Mutating a nanobody against 8-oxo-dGTP diphosphatase

A glutamate on a helix marks this site on the target, 8-oxo-dGTP diphosphatase from Bacillota: both the framework and the CDR3 loop of the starting nanobody reach toward it. All structures and binding outcomes here are computed predictions, and none has been checked by experiment.

Target sequence: MKSIQVVAAIIVDKNKIFVTQRGYGDFKGKWEFPGGKIEPGETPQEALIREIKEELLTTINIIDYITTIEYDYPQFHLSMQCYLCNIINGDLTLMVHSASAWEDISSLNNIDWLPADRLLIPFIQKRYNY

Starting nanobody: QVQLVESGGGLVQAGGSLRLSCAASGSISSIYLMGWYRQAPGKQRELVAAITDNGRTVYGDFVKGRFTISRGNAKNTVYLQMNSLSVEDTAVYYCAAREPPYRYDSERYWGQGTQVTVSS

Predicted complex (target, then binder):
């Protein structure tokens, strides 16, 4: 099974988390944390900053590593490194996603997540003492 | 499968301008985002500019209004107008293209690169 290495940004502002909806592909309409593949020669942090700039026109600061989610989709294994982030500048303009929202941390379970992204919710909530 | 051919690089004096072109061929109907990355010796490849098929643009922070990306009439060509060049802009400039979705089931296509050298 092919293994795919990705990074995801948990962008926080005033106890709310920025979440995005897929506009394309097999998971169109499902929600995810923004991010993407690590390219050859990049650190995970470099990849994340680049992906958020490309996808959201936004410069982020990486605050901390949260966890790595390992998940088996039918056709590939996903390894997703997840980082807590805040915004340096930019308006989170959607270049590729169909929708976005700022969600309360307590309400994250109510979102129709991609399967791997749902596994991250307990780790986010634990960090904030839920 | 997509092939990307860059042109327009070269030697230019600081303060000068260059215009880069990139032409895509092959299975181009699925290309959503085209753009330019650069890599200087000893540095990581970094985003310069990109443009979507509906005209939205993104620029690297170091650009600071000096460069403009645009798309040709047939949407298979992108241009990068580079003004007010400085020595720090010296790098190999790569054309790149992406298909949606971006997270794990699409690839980037890369050109061979074109050298831009800015002399002081």
């Amino acid at each position: 099974m092919k293994s795919i290495q990705v990074v995801a940004a948990i962008i926080v502002d005033k106890n709310k988390i920025f979440v995005t909806q897929r506009g394309y592909g097999d998971f169109k309409g499902k929600w995810e944390f923004p991010g993407g593949k690590i390219e050859p020669g990049e650190t995970p942090q470099e990849a994340l900053i680049r992906e958020i700039k490309e996808e959201l026109l936004t410069t982020i600061n990486i605050i901390d590593y949260i966890t790595t989610i390992e998940y088996d989709y039918p056709q590939f294994h996903l390894s997703m490194q997840c980082y807590l982030c805040n915004i340096i500048n930019g308006d989170l303009t959607l270049m590729v996603h169909s929708a976005s929202a700022w969600e309360d941390i307590s309400s994250l379970n109510n979102i129709d997540w991609l399967p791997a992204d749902r596994l991250l919710i307990p780790f986010i909530q634990k960090r904030y003492n839920y | 499968q997509v092939q990307l051919v860059e042109s327009g690089g070269g030697l230019v004096q600081a303060g000068g301008s260059l215009r880069l072109s990139c032409a895509a061929s092959g299975s181009i109907s699925s290309i959503y985002l085209m753009g330019w990355y650069r890599q200087a010796p000893g540095k990581q490849r970094e985003l310069v500019a990109a443009i979507t098929d509906n005209g939205r643009t993104v620029y690297g922070d170091f650009v600071k209004g000096r460069f403009t990306i645009s798309r040709g009439n047939a949407k298979n060509t992108v241009y990068l107008q580079m003004n007010s060049l400085s020595v720090e802009d010296t790098a190999v400039y790569y054309c790149a293209a992406r298909e949606p979705p971006y997270r794990y089931d699409s690839e980037r296509y890369w050109g061979q690169g074109t050298q831009v050298t800015v002399s002081s």

Numbering runs sequentially along each chain, not by an antibody scheme. Mutations are always in the binder, and each mutant is compared with the working design, the best so far.

1. Q: In CDR2, Arg56 hydrogen-bonds to the target's Leu94 backbone and rests on its Met95, while CDR3's Pro101 lies against target Tyr24. If the binder carried Arg56→Ile/Pro101→Lys, would predicted binding get stronger? A: No, it is predicted to weaken. The mutant cannot be placed reliably. Losing either the hydrogen bond or proline's rigidity could be responsible.

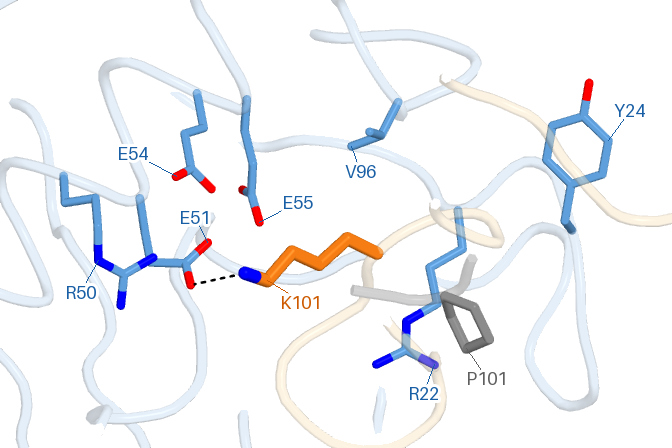
Pro101→Lys near target Tyr24 and Val96, with the old side chain gray, the new one orange and target residues blue. These views use one predicted model apiece and draw its polar contacts as dashes; the discussion ignores those that don't recur across predictions.

2. Q: In CDR3, Arg98 forms salt bridges with target Glu51 and Glu54, and Tyr102 grazes target Glu55 and Val96. Is Arg98→Tyr/Tyr102→Ser expected to improve, impair or maintain binding? A: It likely impairs binding. No dependable pose emerges. Removing a positive charge beside the acidic helix is a plausible cause, though neither mutation is isolated.

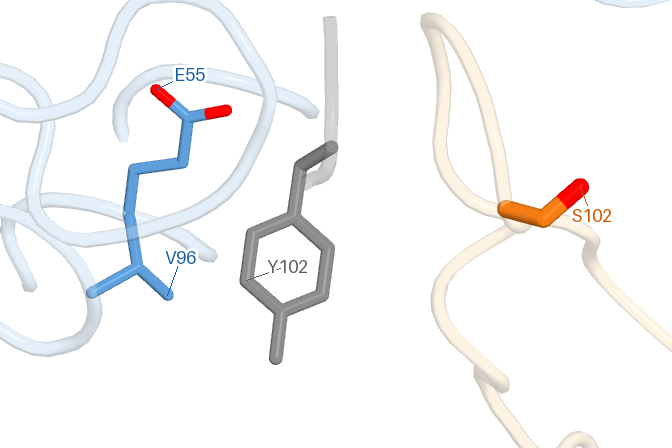
Tyr102→Ser, overlaid on the earlier design's pose, with target Glu55 and Val96.

3. Q: Thr52 in CDR2 only brushes target Met95. Does Thr52→Ile enhance predicted binding? A: No, predicted binding is essentially unaltered. Isoleucine settles against Met95, a reasonable hydrophobic pairing that apparently adds little alone. The working design stays unchanged.

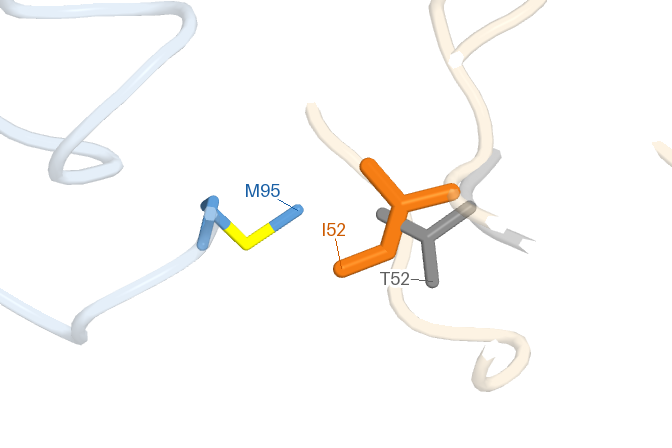
Thr52→Ile beside target Met95.

4. Q: In CDR3, the Ser106 backbone hydrogen-bonds to target Lys37, and Arg108 pairs with target Glu39, Glu51 and Glu54. With Ser106→Leu/Arg108→His, would modelled binding get stronger? A: No, it is predicted to weaken. The pose is uncertain, but histidine, shorter and mostly uncharged, probably cannot replace arginine among those glutamates. The leucine may also contribute.

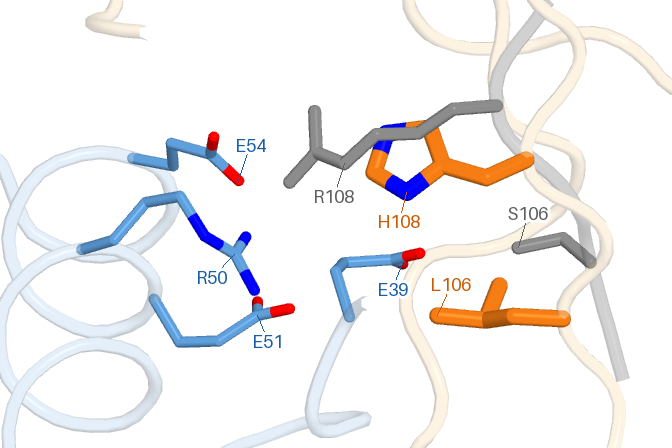
Ser106→Leu/Arg108→His with target Glu39, Arg50, Glu51 and Glu54.

5. Q: Tyr102 makes only glancing contact with target Glu55 and Val96. Is Tyr102→Glu expected to improve, impair or maintain binding? A: It likely maintains binding, and is not adopted. Glu102 sits near the like-charged target Asp26. Binder Asp105 gains contact with target Ile4 and a salt bridge to target Lys37, while binder Ser106 loses its bond to that lysine. Gains and losses may cancel.

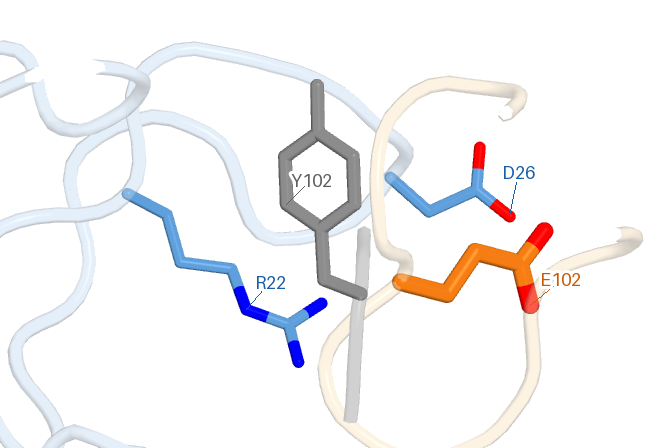
Tyr102→Glu near target Arg22 and Asp26, with the old binder overlaid on the new pose.

6. Q: Thr52 skims target Met95, CDR3's Pro100 rests on target Tyr24, and Tyr102 grazes target Glu55 and Val96. Does Thr52→Ile/Pro100→Ser/Tyr102→Glu enhance predicted binding? A: Yes, predicted binding improves greatly, and this becomes the working design. Ile52 presses against Met95, Ser100 hardly reaches Tyr24, and Glu102 now lies on Tyr24 and forms a salt bridge with target Arg22. Binder Gln44 loses its bond to the target's Gly41 backbone. Since Ile52 and Glu102 are each neutral alone, removing the proline may let the loop bring the glutamate to a positive partner, but Ser100 is never tested separately.

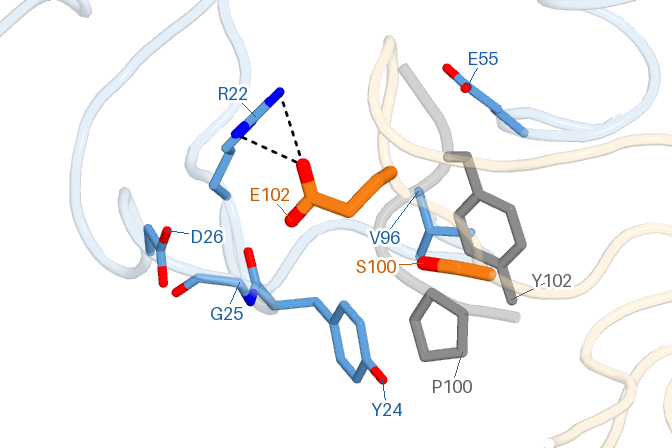
Pro100→Ser/Tyr102→Glu with target Arg22, Tyr24 and Asp26.

7. Q: Arg98 and Arg108 pair with the target's glutamate cluster. CDR3's Tyr104 nestles among target Ile4, Phe76, Leu78 and Leu114 and hydrogen-bonds to target Arg22. With Arg98→Asn/Tyr104→Gln/Arg108→His, would modelled binding get stronger? A: No, it is predicted to weaken sharply, with no trustworthy pose. Stripping positive charges and an aromatic ring together probably undermines both electrostatic and hydrophobic contact.

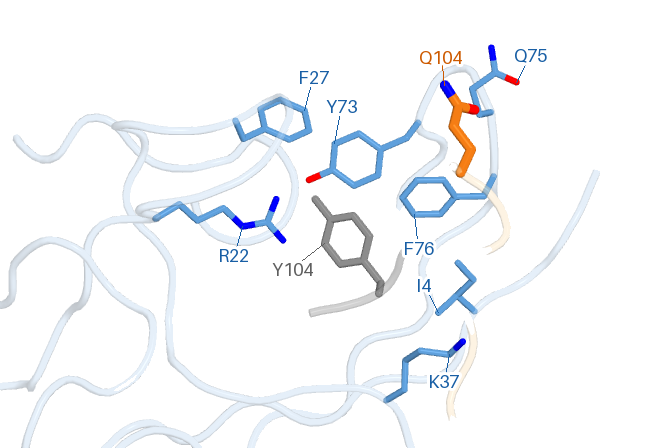
Tyr104→Gln, overlaid on the earlier design's pose, with target Ile4, Arg22 and Phe76.

8. Q: CDR2's Tyr59 brushes target Lys53, Tyr104 occupies the hydrophobic pocket around target Phe76, and Ser106 bonds through its backbone to target Lys37. Is Tyr59→Phe/Tyr104→Trp/Ser106→Arg expected to improve, impair or maintain binding? A: It likely impairs binding severely. The new contacts cannot be established. Tryptophan might overfill the pocket, or arginine might repel Lys37.

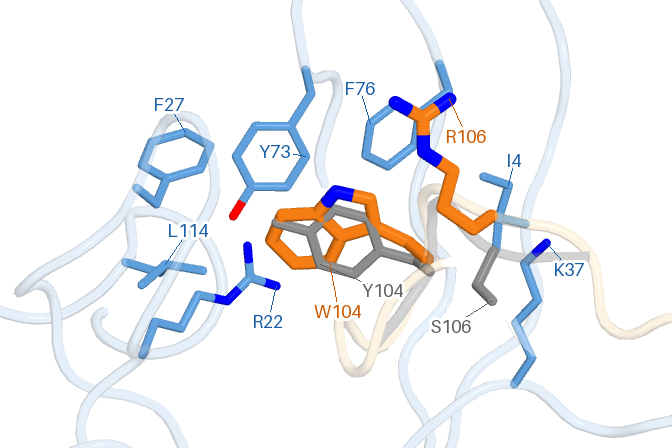
Tyr104→Trp/Ser106→Arg with target Lys37, Phe76 and Leu114.

9. Q: CDR3's Arg103 forms salt bridges with target Glu32 and Asp117, lies along target Gly35 and Gly36, and bonds to the target backbone at Phe33 and Lys37. Does Arg103→Ser enhance predicted binding? A: No, it reduces predicted binding. Serine hydrogen-bonds to target Glu55 and the Gly35 backbone, and neighboring binder residues gain contacts, but binder Leu33 and Leu47 lose theirs with the target helix. The gains apparently cannot replace arginine's reach and charge.

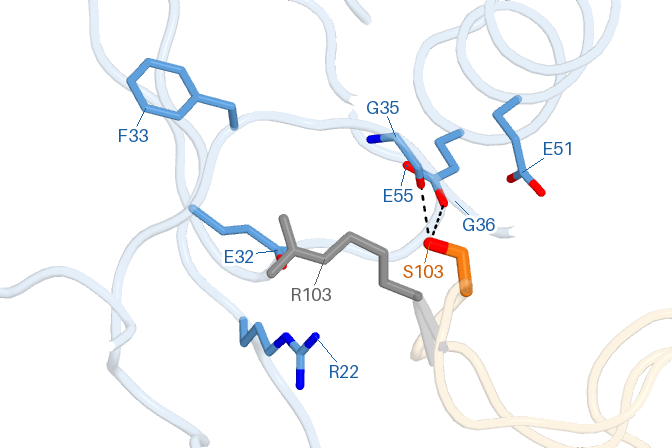
Arg103→Ser with target Glu32, Phe33, Gly35 and Glu55.

10. Q: Ile52 rests on target Met95, Tyr59 skims target Lys53, and Arg103 pairs with target Glu32 and Asp117. With Ile52→Arg/Tyr59→Trp/Arg103→Trp, would modelled binding get stronger? A: No, it is predicted to weaken. Arg52 keeps the Met95 contact and bonds to its backbone, and Trp59 stays peripheral. Trp103 finds no stable partner, and framework contacts from binder Leu47 to target Lys53 and binder Asp61 to target Thr59 disappear. Given the previous mutant, losing Arg103 is the likeliest cause.

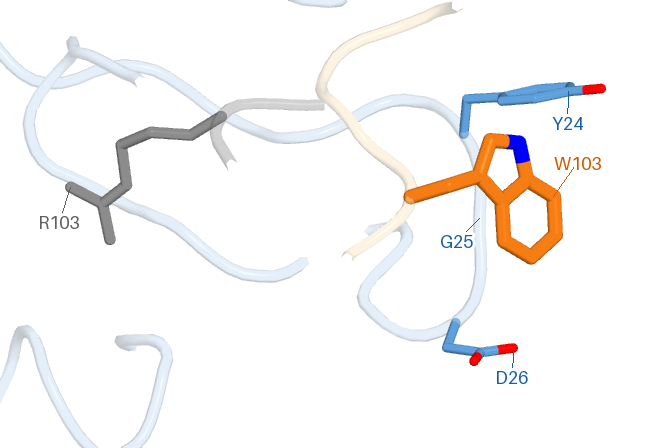
Arg103→Trp near target Tyr24, Gly25 and Asp26, with the old binder overlaid on the new pose.

11. Q: Glu102 pairs with target Arg22, and Arg103 with target Glu32 and Asp117. Is Glu102→Phe/Arg103→Thr expected to improve, impair or maintain binding? A: It likely impairs binding greatly. The mutant has no well-defined placement. Neither replacement is charged, so the loop presumably loses its match to these oppositely charged target residues.

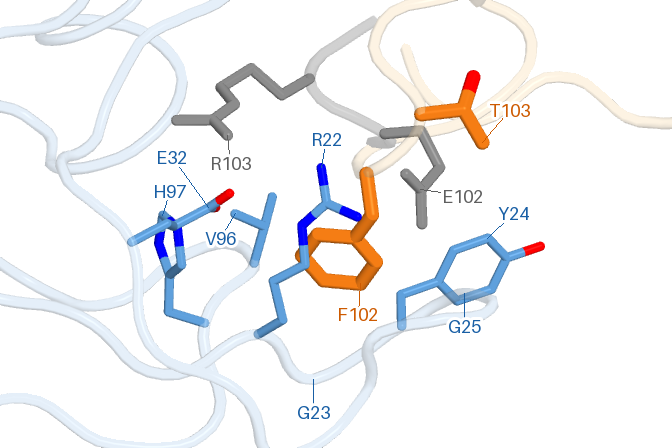
Glu102→Phe/Arg103→Thr, overlaid on the earlier design's pose, with target Arg22, Tyr24 and Glu32.

12. Q: Tyr104 contacts target Ile4, Arg22, Phe76, Leu78 and Leu114. Does Tyr104→Ile enhance predicted binding? A: No, predicted binding falls steeply. Isoleucine reaches only Phe76, and binder Leu47 leaves target Lys53. Hydrophobicity alone seems insufficient, as a short, branched side chain cannot span the pocket like a flat ring.

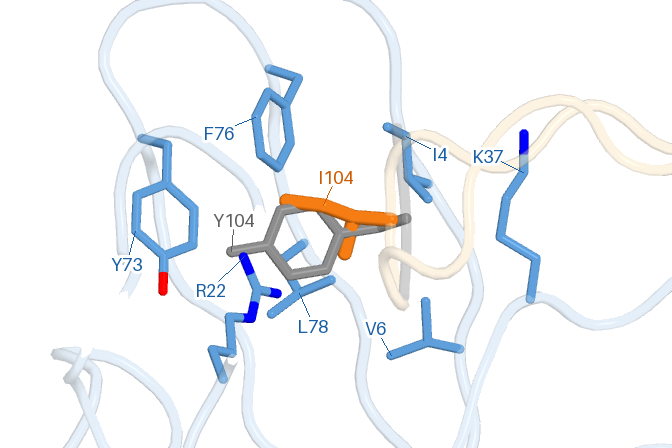
Tyr104→Ile with target Ile4, Arg22, Phe76 and Leu78.

13. Q: Tyr32 in CDR1 leans on target Val96. If the binder carried Tyr32→Ile, would modelled binding get stronger? A: No, it is predicted to be much weaker. Ile32 touches target Tyr24 instead, and binder Leu33 loses contact with target Glu54. Although some like-charge encounters also vanish, a broad ring at Val96 may be needed to seat CDR1.

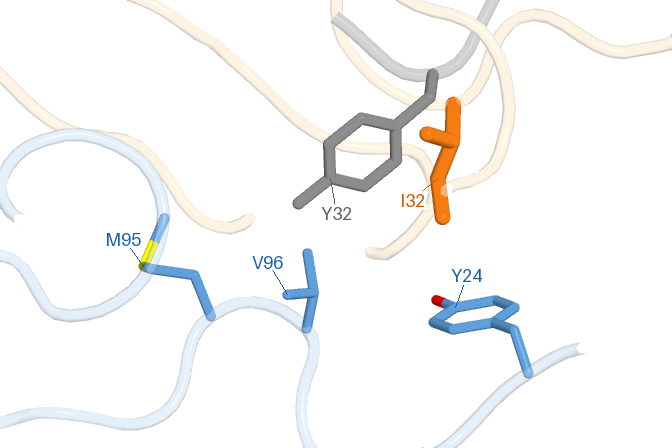
Tyr32→Ile with target Tyr24, Met95 and Val96.

14. Q: Tyr32 and Pro101 both touch target Val96, and the proline also meets target Tyr24. Is Tyr32→Leu/Pro101→Tyr expected to improve, impair or maintain binding? A: It likely impairs binding by a wide margin. Leu32 retains Val96, while Tyr101 lies against target Glu55 and hydrogen-bonds to target Glu32 and the Gly35 backbone. Binder Arg103 loses its packing against Glu32, suggesting that the tyrosine intrudes on its site. Losing the ring at position 32 may also matter.

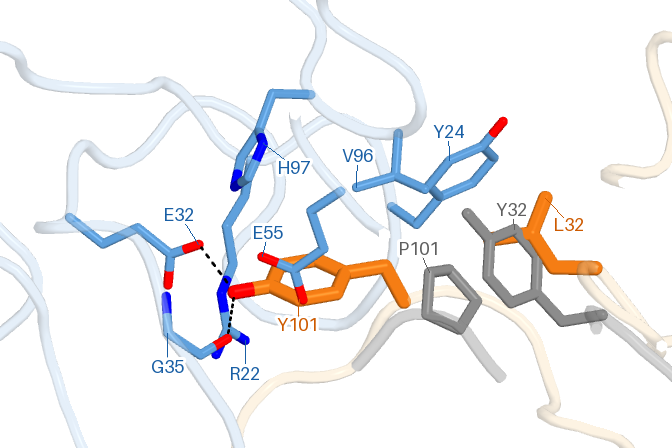
Tyr32→Leu/Pro101→Tyr with target Tyr24, Glu32, Gly35, Glu55 and Val96.

15. Q: Arg98 forms salt bridges with target Glu51, Glu54 and Glu55 but sits close to target Arg50. Does Arg98→Lys enhance predicted binding? A: Yes, it enhances predicted binding and joins the working design. Lys98 has no persistent partner in this model, while binder Asp61 gains a hydrogen bond to target Asn89. These contacts do not readily explain the gain. Perhaps a smaller cation suits the acidic patch with less repulsion from Arg50.

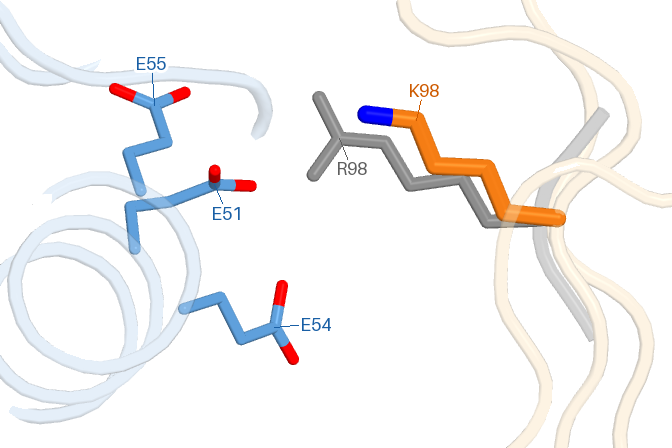
Arg98→Lys with target Glu51, Glu54 and Glu55.

16. Q: Tyr32 rests on target Val96, and CDR2's Asn54 has no lasting target contact. With Tyr32→Trp/Asn54→Asp, would modelled binding get stronger? A: Yes, it is predicted to strengthen, and both mutations are kept. Trp32 stays on Val96, and Asp54 remains unengaged. A larger ring may cover the valine better, consistent with the poor showing of the isoleucine and leucine mutants, but an effect of Asp54 cannot be excluded.

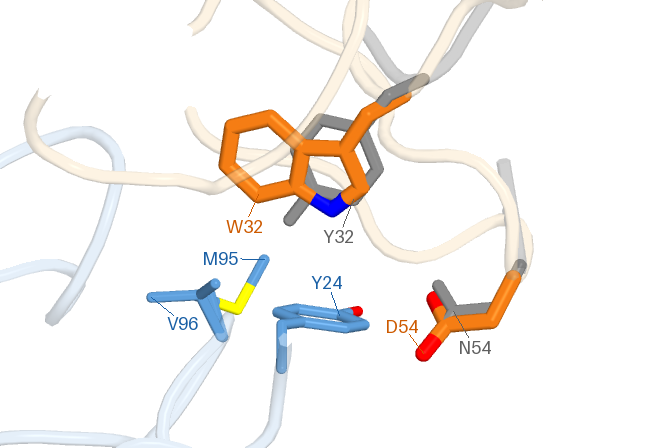
Tyr32→Trp/Asn54→Asp with target Tyr24, Met95 and Val96.

17. Q: Tyr104 now sits among target Tyr73, Phe76, Leu78 and Leu114. Is Tyr104→Phe expected to improve, impair or maintain binding? A: It likely maintains binding, so tyrosine stays. Phenylalanine trades Tyr73 for target Arg22 and Phe27, while binder Glu102 and Arg103 gain bonds to the target backbone at Gly25 and Lys37, respectively. The ring appears to matter more than its hydroxyl.

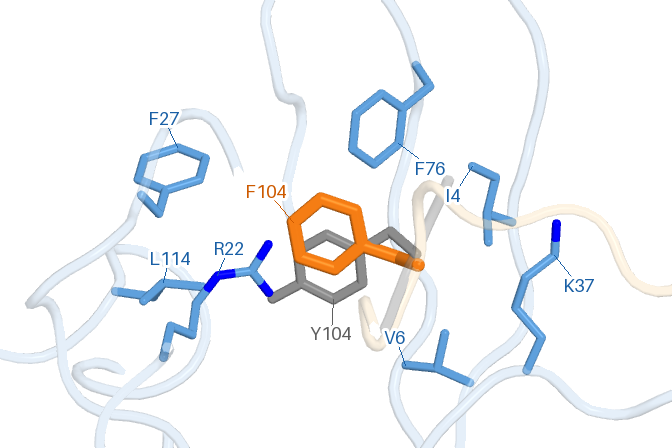
Tyr104→Phe with target Arg22, Phe27, Phe76 and Leu114.

The best design is mutant 16, which carries Tyr32→Trp/Thr52→Ile/Asn54→Asp/Arg98→Lys/Pro100→Ser/Tyr102→Glu. Its interface is modelled with confidence, and its predicted binding is far better than that of the starting nanobody.

Final sequence: QVQLVESGGGLVQAGGSLRLSCAASGSISSIWLMGWYRQAPGKQRELVAAIIDDGRTVYGDFVKGRFTISRGNAKNTVYLQMNSLSVEDTAVYYCAAKESPERYDSERYWGQGTQVTVSS

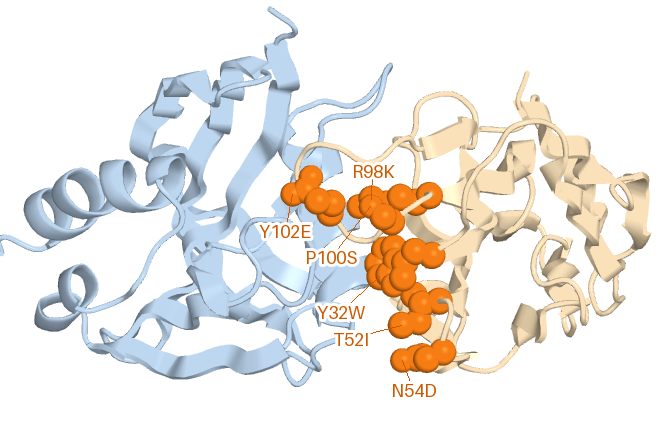
The final complex, with the target pale blue, the binder pale orange and side chains that differ from the start as orange spheres.

Against this target, the predictions favor a CDR3 that combines matched charges with an aromatic anchor. Binder Arg103 reaches target Glu32 and Asp117, while tyrosine or phenylalanine at 104 fills the pocket of target Phe76, Leu78 and Leu114. Binder Glu102 pairs with target Arg22 when introduced with Ser100 and Ile52. Positive side chains suit the target's glutamate cluster: arginine at 108 and preferably lysine at 98, which pairs with target Glu51 in the final model.

Outside CDR3, the predictions favor a large aromatic at binder position 32 over target Val96. Binder Ile52 and Arg56 lie against target Met95, and framework Tyr37 and Asp61, never varied, engage target Glu54 and Lys53. The clearest things to avoid are isoleucine at 32 or 104 and the loss of Arg103. Replacing Pro101 or Ser106, removing the charge at 98 or 108, and putting tryptophan at 104 also look unfavorable, though these are tested only alongside other mutations.